# Fitting a minibinder to a STAS domain

How do you grip a surface where leucine, valine and phenylalanine lie among charged and polar groups? A binder must cover the nonpolar side chains without crowding them or stranding a polar group away from water. That is the problem posed by this largely helical site on a STAS domain-containing protein from Streptomycetaceae.

Target sequence: MLDVAGDLVQGTGPLLHAAVTGALTTHPSPRELLMDLSELRFCDSGGLNALVRAHRHAREAGTELHLLNPTTPVAFLLHLTGMAQVLRVSPDPAAATIHGAAGAP

Starting binder, 89 residues: PSLKEIVGAIKYLLRALVRMVKRLGAVIPPKIQKKFIREAAKFVKDNGLDPKELHVDPKFIRFTRRFLAKNGYKSALRKMNASRNALLN

A model of the two together, with the target as the first chain:
Amino acid sequence: MLDVAGDLVQGTGPLLHAAVTGALTTHPSPRELLMDLSELRFCDSGGLNALVRAHRHAREAGTELHLLNPTTPVAFLLHLTGMAQVLRVSPDPAAATIHGAAGAP
Amino acid sequence: PSLKEIVGAIKYLLRALVRMVKRLGAVIPPKIQKKFIREAAKFVKDNGLDPKELHVDPKFIRFTRRFLAKNGYKSALRKMNASRNALLN
Repeated sequence: MLDVAGDLVQGTGPLLHAAVTGALTTHPSPRELLMDLSELRFCDSGGLNALVRAHRHAREAGTELHLLNPTTPVAFLLHLTGMAQVLRVSPDPAAATIHGAAGAP
Repeated sequence: PSLKEIVGAIKYLLRALVRMVKRLGAVIPPKIQKKFIREAAKFVKDNGLDPKELHVDPKFIRFTRRFLAKNGYKSALRKMNASRNALLN
């Protein structure tokens, strides 16, 4: 699971890319990558572009990206822009981390 | 839910909307922000929407997009759609 905090904007996008790349190059490559947005305070159009790139990167690796616990304003912006229809967004991480059914360790 | 709770929820989401529209190159002036609050509060009340769930409510999202189009923010909407469309391609 990756924790995302502070602001996700054009200047911080490369940090997100590096973290995603590191998670995707583990062996074996994960089937799912969870990104916890609970500490993300701000996201603008540059930040949305960074999330799009993370989604494409994960999909190319055969990994499904899940965005968890967006704050109320970030979730509003994800839905308003239509990104929530493409990106997997969940307010309840317990369903994504339950052992036994999803093959988690 | 009380009118105060409804208006408070709308104002919270409006702050996020104002910041995003500004990053897309437009400004929502105070007059239009007040109009949004009045119209959104009426919409929430008339449709029985939960003020705690407005940020993900499909009816409220559609209302917000229609409000932007009607009040001169179609360019900002197109930029929002373009980002989503780029992801689908």

Nothing here is measured in the laboratory: all structures and binding effects are computational predictions. Each trial makes one or more replacements in the parent, the best design up to that point.

## 1. V56T

V56T is predicted to be neutral, so the parent stays. The binder's Val56 sits in a loop against target His79. Threonine has nearly the same branched shape and keeps that contact, and its hydroxyl brings no apparent advantage.

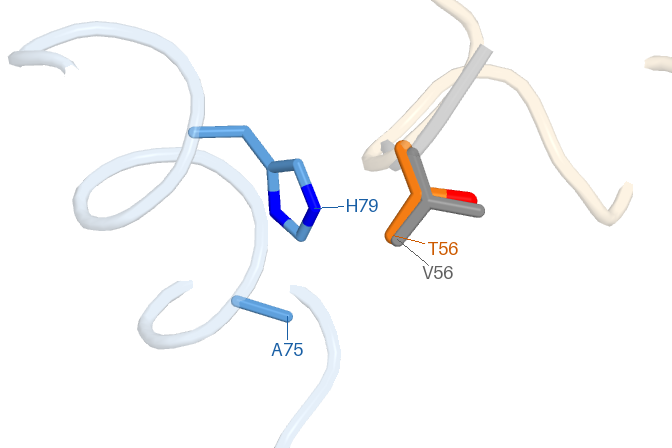
V56T is shown with target Ala75 and His79, with the old side chain gray, the new one orange and target residues blue, as in all close-ups. Each close-up shows one of several predicted models, with close polar atoms joined by dashes; the description keeps to bonds found in a majority of the models.

## 2. R19F and M20L

Together, R19F and M20L underperform in silico and are dropped. In binder helix 1, Phe19 meets target Phe42 just as arginine does. Leu20 retains target Leu77 but lacks methionine's contact with Asp44, and binder Met80 loses target Leu80. Reduced coverage may be the cost, though neither replacement can be blamed separately.

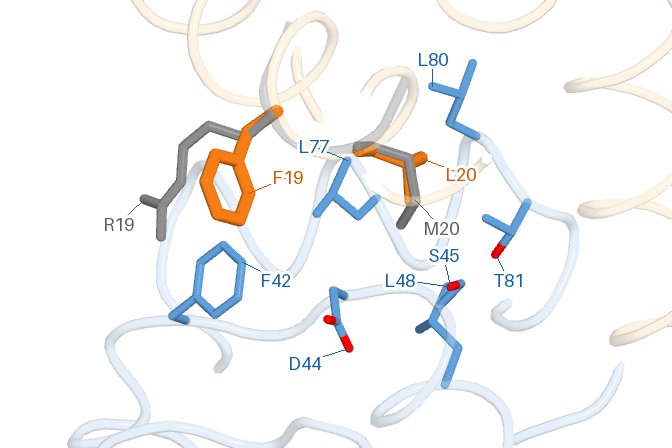
R19F and M20L are shown with target residues including Phe42, Asp44 and Leu77.

## 3. A16Y

With A16Y the binder is more likely to bind, by the model, and this design becomes the parent. Ala16, in helix 1, touches target Pro73 and Leu77, while tyrosine keeps only Pro73. Binder Met20 also loses target Asp44, and binder Phe60 loosens from target Phe76. Aromatic rings often stack well on proline, but the contacts alone do not explain the gain.

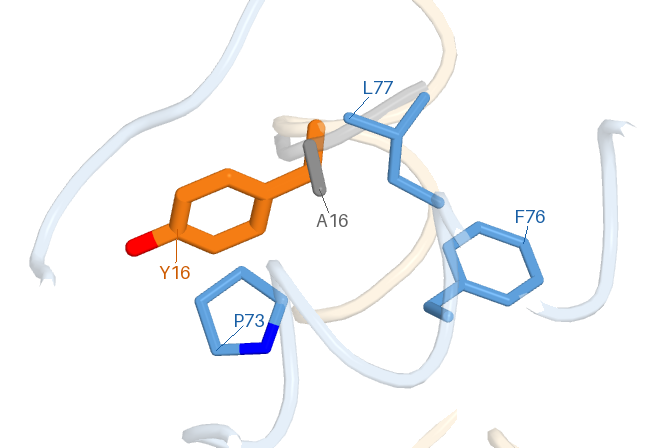
A16Y is shown with target Pro73, Phe76 and Leu77.

## 4. V56T

Applied to the new parent, V56T again makes no predicted difference and is not kept. Either side chain in this binder loop rests on target His79.

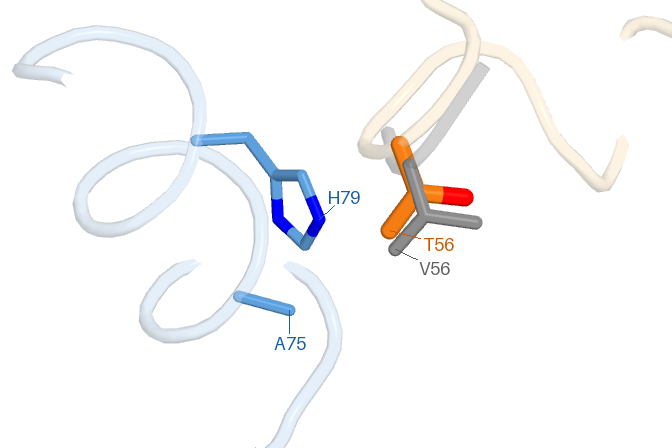
V56T is shown with target Ala75 and His79.

## 5. L13W

L13W is predicted to be strongly deleterious and is discarded. Leu13, in binder helix 1, lies against target Phe76. Tryptophan keeps that contact and spreads onto Thr72 and Pro73, while binder Tyr12 loses target Thr72. The large ring probably intrudes on its neighbor's space, a reminder that touching more residues need not mean fitting better.

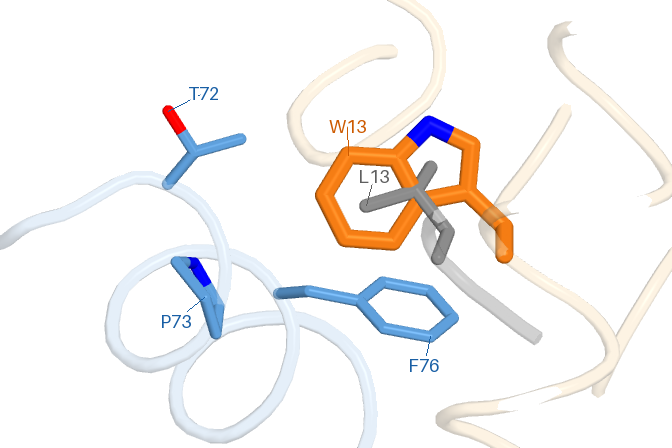
L13W is shown with target Thr72, Pro73 and Phe76.

## 6. F60Y

F60Y performs on a par with the parent in silico and is left behind. This position in binder helix 3 only grazes target Phe76 with either ring, so the added hydroxyl probably has little to work with.

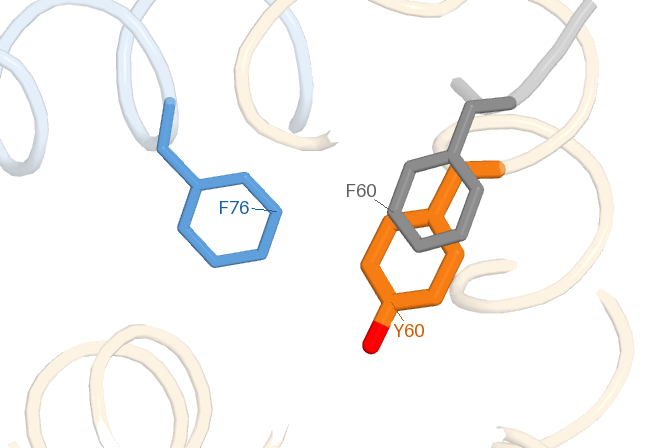
F60Y is shown with target Phe76.

## 7. S83L

S83L outperforms the parent in silico and is carried forward. Ser83, in binder helix 4, scarcely reaches target Val52 and Met83. Leucine settles against target Leu48, Asn49 and Met83, plausibly filling a mostly nonpolar space that serine leaves open. Binder Val56 also gains target Pro93, and binder Leu87 gains a backbone hydrogen bond to target His55.

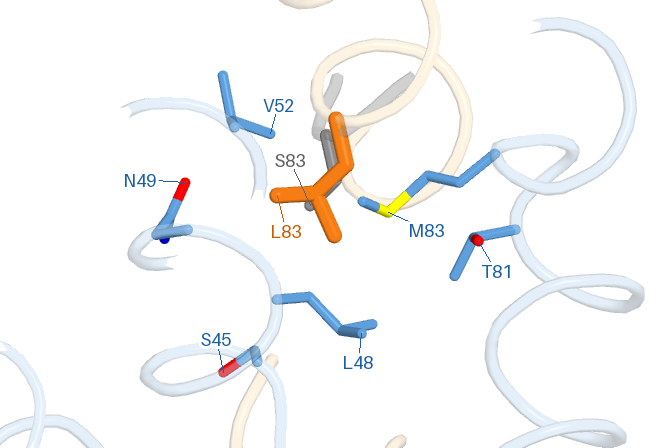
S83L is shown with target residues including Leu48, Asn49, Val52 and Met83.

## 8. H55N

The prediction for H55N is neutral, and the parent stands. The binder's His55 lies in a loop against target Thr72 and Phe76. Asparagine keeps both and adds a hydrogen bond to the Thr72 backbone. Such a bond may only repay the cost of giving up bonds to water.

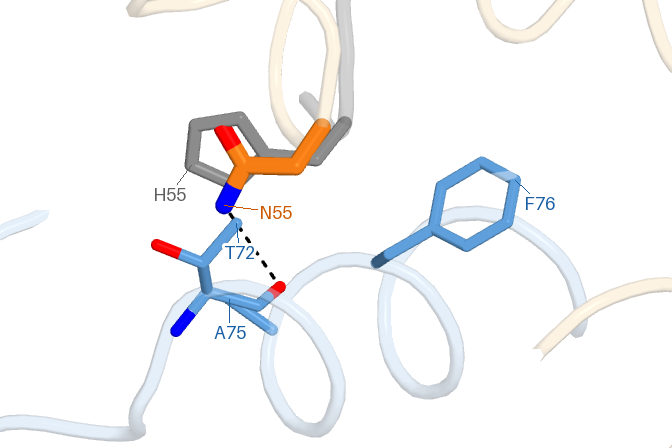
H55N is shown with target Thr72, Ala75 and Phe76.

## 9. M20T and L87S

Combining M20T and L87S makes the design far less likely to bind, by the model, and both are dropped. In binder helix 1, Met20 now spans target Asp44, Ser45, Leu48 and Leu77, whereas threonine reaches only Leu77.

In helix 4, binder Leu87 nestles among target Val52, His55, Met83, Val86 and Leu87. Serine keeps only Val52 and Met83, and the backbone hydrogen bonds to target His55 and Arg59 disappear. Both small polar residues probably leave nonpolar surface uncovered, but their shares of the loss are unknown.

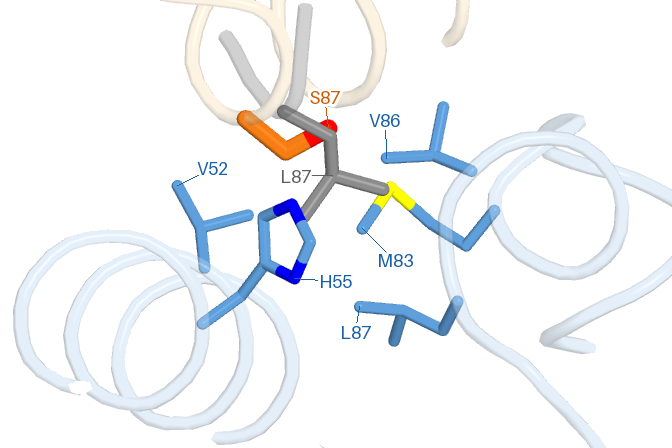
L87S is shown with target Val52, His55, Met83, Val86 and Leu87.

## 10. Y16W and R19M

The pair Y16W and R19M is predicted to be beneficial, giving a new parent. In binder helix 1, Tyr16 by now touches target Phe42 and Pro73, and tryptophan adds Leu77. Met19 keeps arginine's contact with target Phe42 and adds Asp44, although binder Met20 loses target Leu48. A broader ring beside a flexible nonpolar chain may cover this patch better, but the credit belongs to the pair.

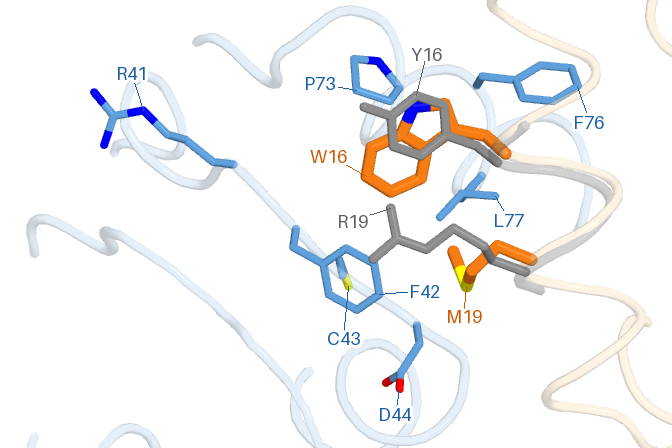
Y16W and R19M are shown with target residues including Phe42, Asp44, Pro73 and Leu77.

## 11. T64L

T64L neither outperforms nor underperforms in silico, so threonine stays. In binder helix 3, Thr64 touches target Leu80, and leucine reaches Phe76 as well. Other binder residues already cover Phe76, perhaps leaving little to gain.

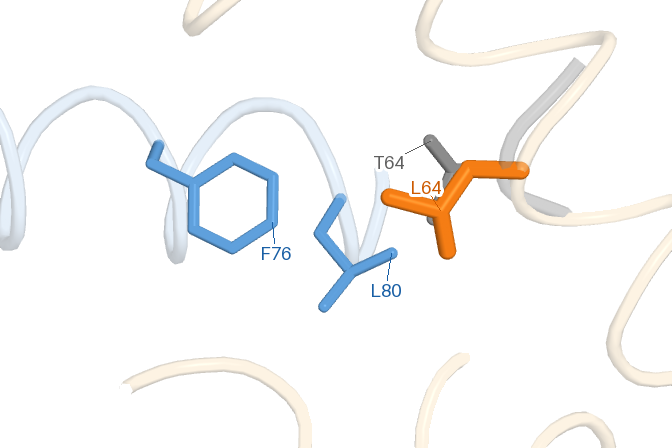
T64L is shown with target Phe76 and Leu80.

## 12. Y12F

By the model, Y12F leaves binding about as likely as before, and it is not adopted. Either ring in binder helix 1 lies against target Thr72 and Pro73, suggesting that the hydroxyl is dispensable.

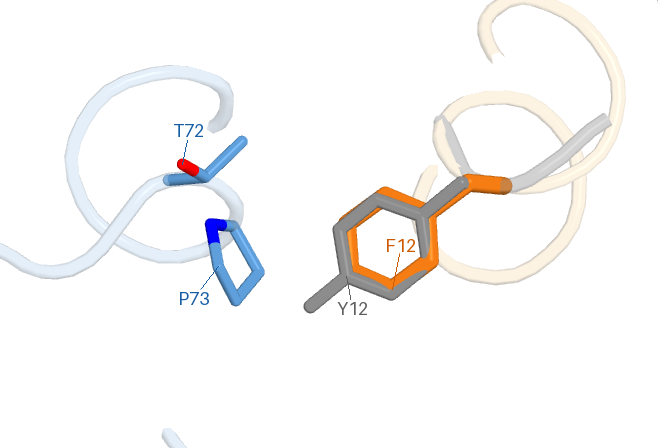
Y12F is shown with target Thr72 and Pro73.

## 13. L87W

L87W underperforms badly in silico and is discarded. Tryptophan in binder helix 4 keeps target Val52, His55 and Val86 and hydrogen-bonds to His55. However, it loses target Met83 and Leu87, along with leucine's backbone hydrogen bonds to target His55 and Arg59. Binder Leu83 and Leu88 lose contacts too. Given the serine variant, this pocket seems to need leucine's intermediate size, with tryptophan too bulky to seat properly.

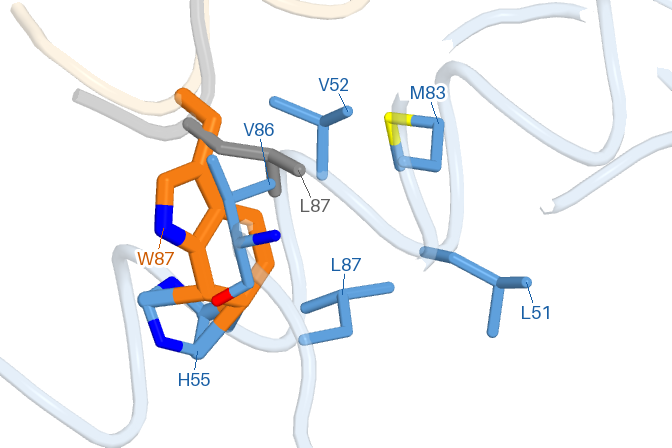
L87W is shown with target residues including Val52, His55, Met83, Val86 and Leu87.

## 14. I61R

I61R comes out neutral in the prediction, leaving the parent in place. Ile61, in binder helix 3, touches target Phe76, His79 and Leu80. Arginine gives up Phe76 but hydrogen-bonds to the His79 backbone. Binder Val56 and Asp57 also gain backbone hydrogen bonds to target His79, while Val56 stops packing against it. Polar gains may offset nonpolar losses.

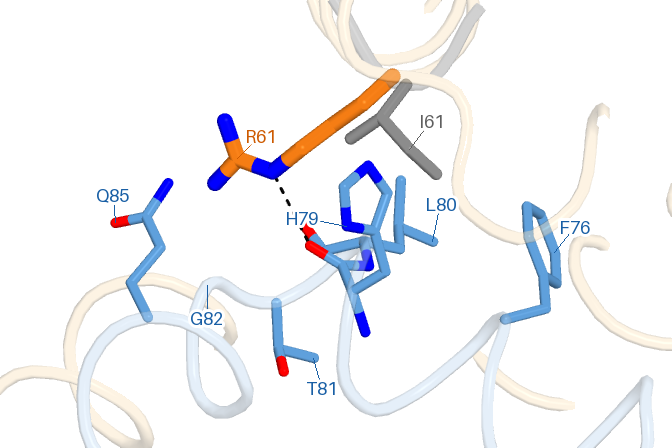
I61R is shown with target residues including Phe76, His79 and Leu80.

## 15. Y12F and R23S

With Y12F and R23S, the design matches the parent in silico, and neither is kept. Binder Phe12 again preserves the contacts with target Thr72 and Pro73. Further along helix 1, Ser23 forfeits arginine's salt bridge to target Asp44 but still touches it, and hydrogen-bonds to target Ser45. Binder Met20 and Leu24 gain target Leu48 and Ser45, respectively. These new interactions may compensate for the salt bridge.

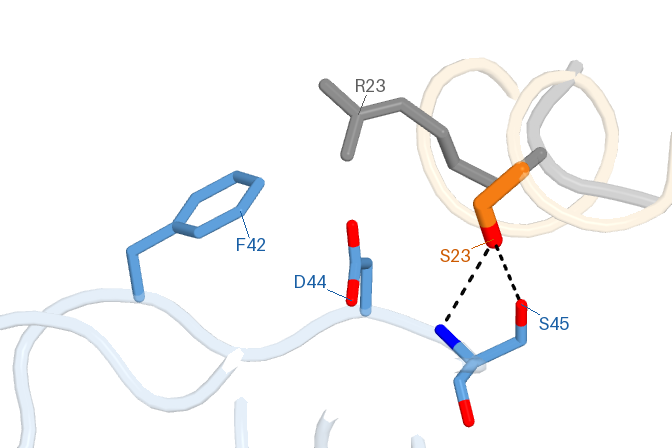
R23S is shown with target Phe42, Asp44 and Ser45.

## 16. M19T and R65I

M19T with R65I is predicted to be deleterious, and the pair is dropped. In binder helix 1, the shorter Thr19 keeps target Phe42 but loses Asp44, and binder Trp16 loses target Leu77. In helix 3, isoleucine cannot reproduce Arg65's hydrogen bond to the backbone of target Leu80 and only brushes that residue. Either change could account for the decline.

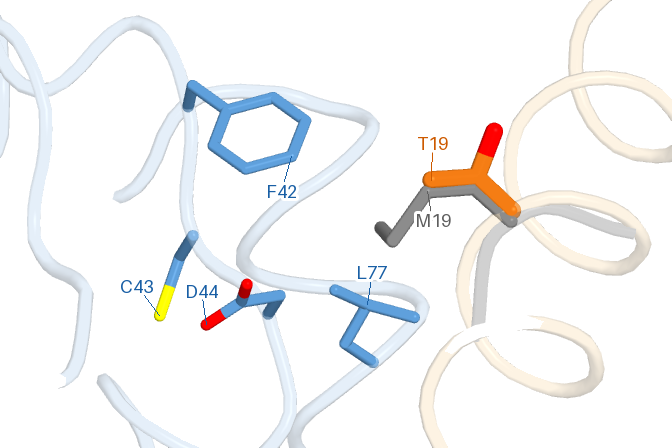
M19T is shown with target Phe42, Cys43, Asp44 and Leu77.

## 17. Y12L and N89D

Y12L plus N89D is about as likely to bind as the parent, by the model, and is not retained. Binder Leu12 loses the ring's contact with target Pro73 and only skims Thr72. At the binder's C terminus, Asp89 makes a backbone hydrogen bond to target Arg59, which asparagine hardly reaches. The effects may cancel, or both may be small.

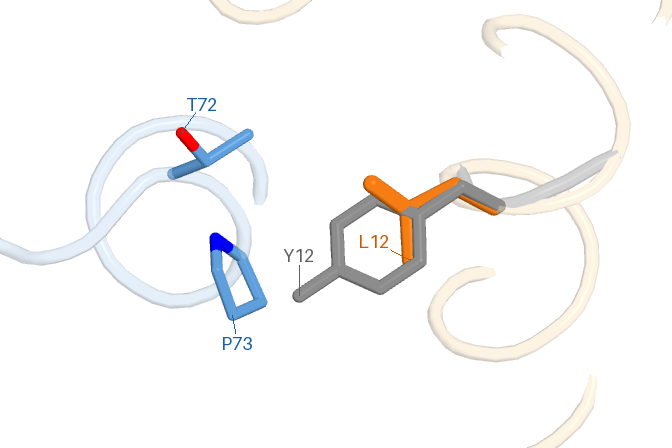
Y12L is shown with target Thr72 and Pro73.

## 18. R23W

R23W underperforms the parent in silico and is set aside. Tryptophan in binder helix 1 spreads over target Phe42, Cys43, Asp44 and Ser45 but cannot form arginine's salt bridge. Since the serine variant tolerates that loss, bulk is a likelier culprit: binder Met19 and Met20 both lose target Asp44, and Met20 trades target Ser45 for Leu48.

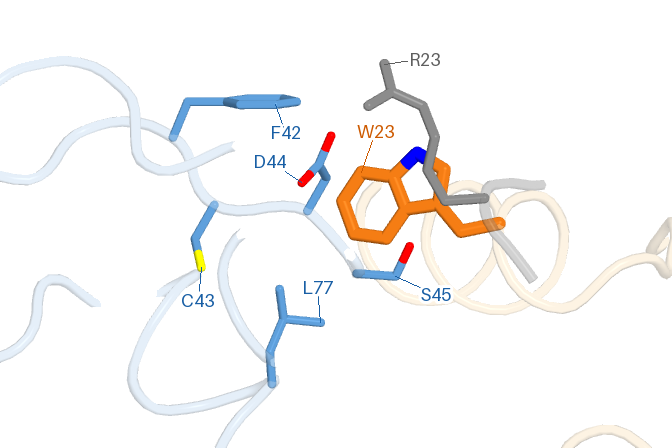
R23W is shown with target Phe42, Cys43, Asp44, Ser45 and Leu77.

## 19. L83S

L83S makes binding much less likely, by the model, so leucine stays. Returning to serine in binder helix 4 swaps packing on target Leu48, Asn49 and Met83 for glancing contacts with Asn49, Val52 and Met83. Binder Leu87 also loses its backbone hydrogen bond to target His55. This mirrors trial 7 and supports the idea that leucine here steadies the helix against the target.

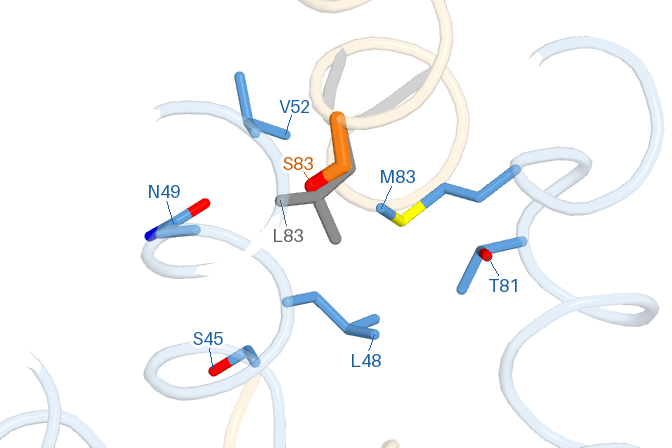
L83S is shown with target residues including Leu48, Asn49, Val52 and Met83.

## What this target wants from a binder

The best design comes from trial 10 and carries A16W, R19M and S83L relative to the start. It far outperforms the starting binder in silico, and its interface is predicted with confidence.

Final binder: PSLKEIVGAIKYLLRWLVMMVKRLGAVIPPKIQKKFIREAAKFVKDNGLDPKELHVDPKFIRFTRRFLAKNGYKSALRKMNALRNALLN

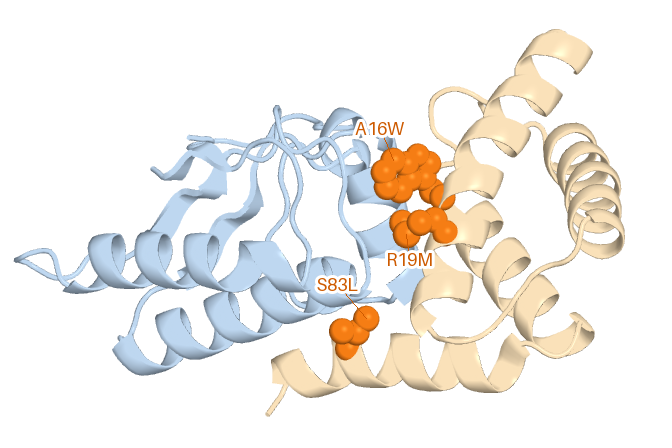
The final complex is shown with the target pale blue, the binder pale orange and side chains that differ from the start as orange spheres.

The predictions favor medium-sized nonpolar side chains in binder helix 4: Leu83 against target Leu48, Asn49 and Met83, and Leu87 in the pocket around target Val52 and Val86. In helix 1, they favor a large aromatic at position 16 over target Pro73, and Leu13 against target Phe76. Flexible methionines at binder positions 19 and 20 appear to suit the surface around target Phe42, Asp44 and Leu77, though they are varied only in paired replacements. The same caveat applies to binder Arg65 and its hydrogen bond to the target backbone.

Binder positions 12, 55, 56, 60, 61 and 64 tolerate the alternatives tried, and position 23 accepts arginine or serine, both with polar partners on the target. The predictions argue against tryptophan at binder positions 13, 23 and 87, against serine at 83, and against shrinking 20 and 87 together to small polar residues.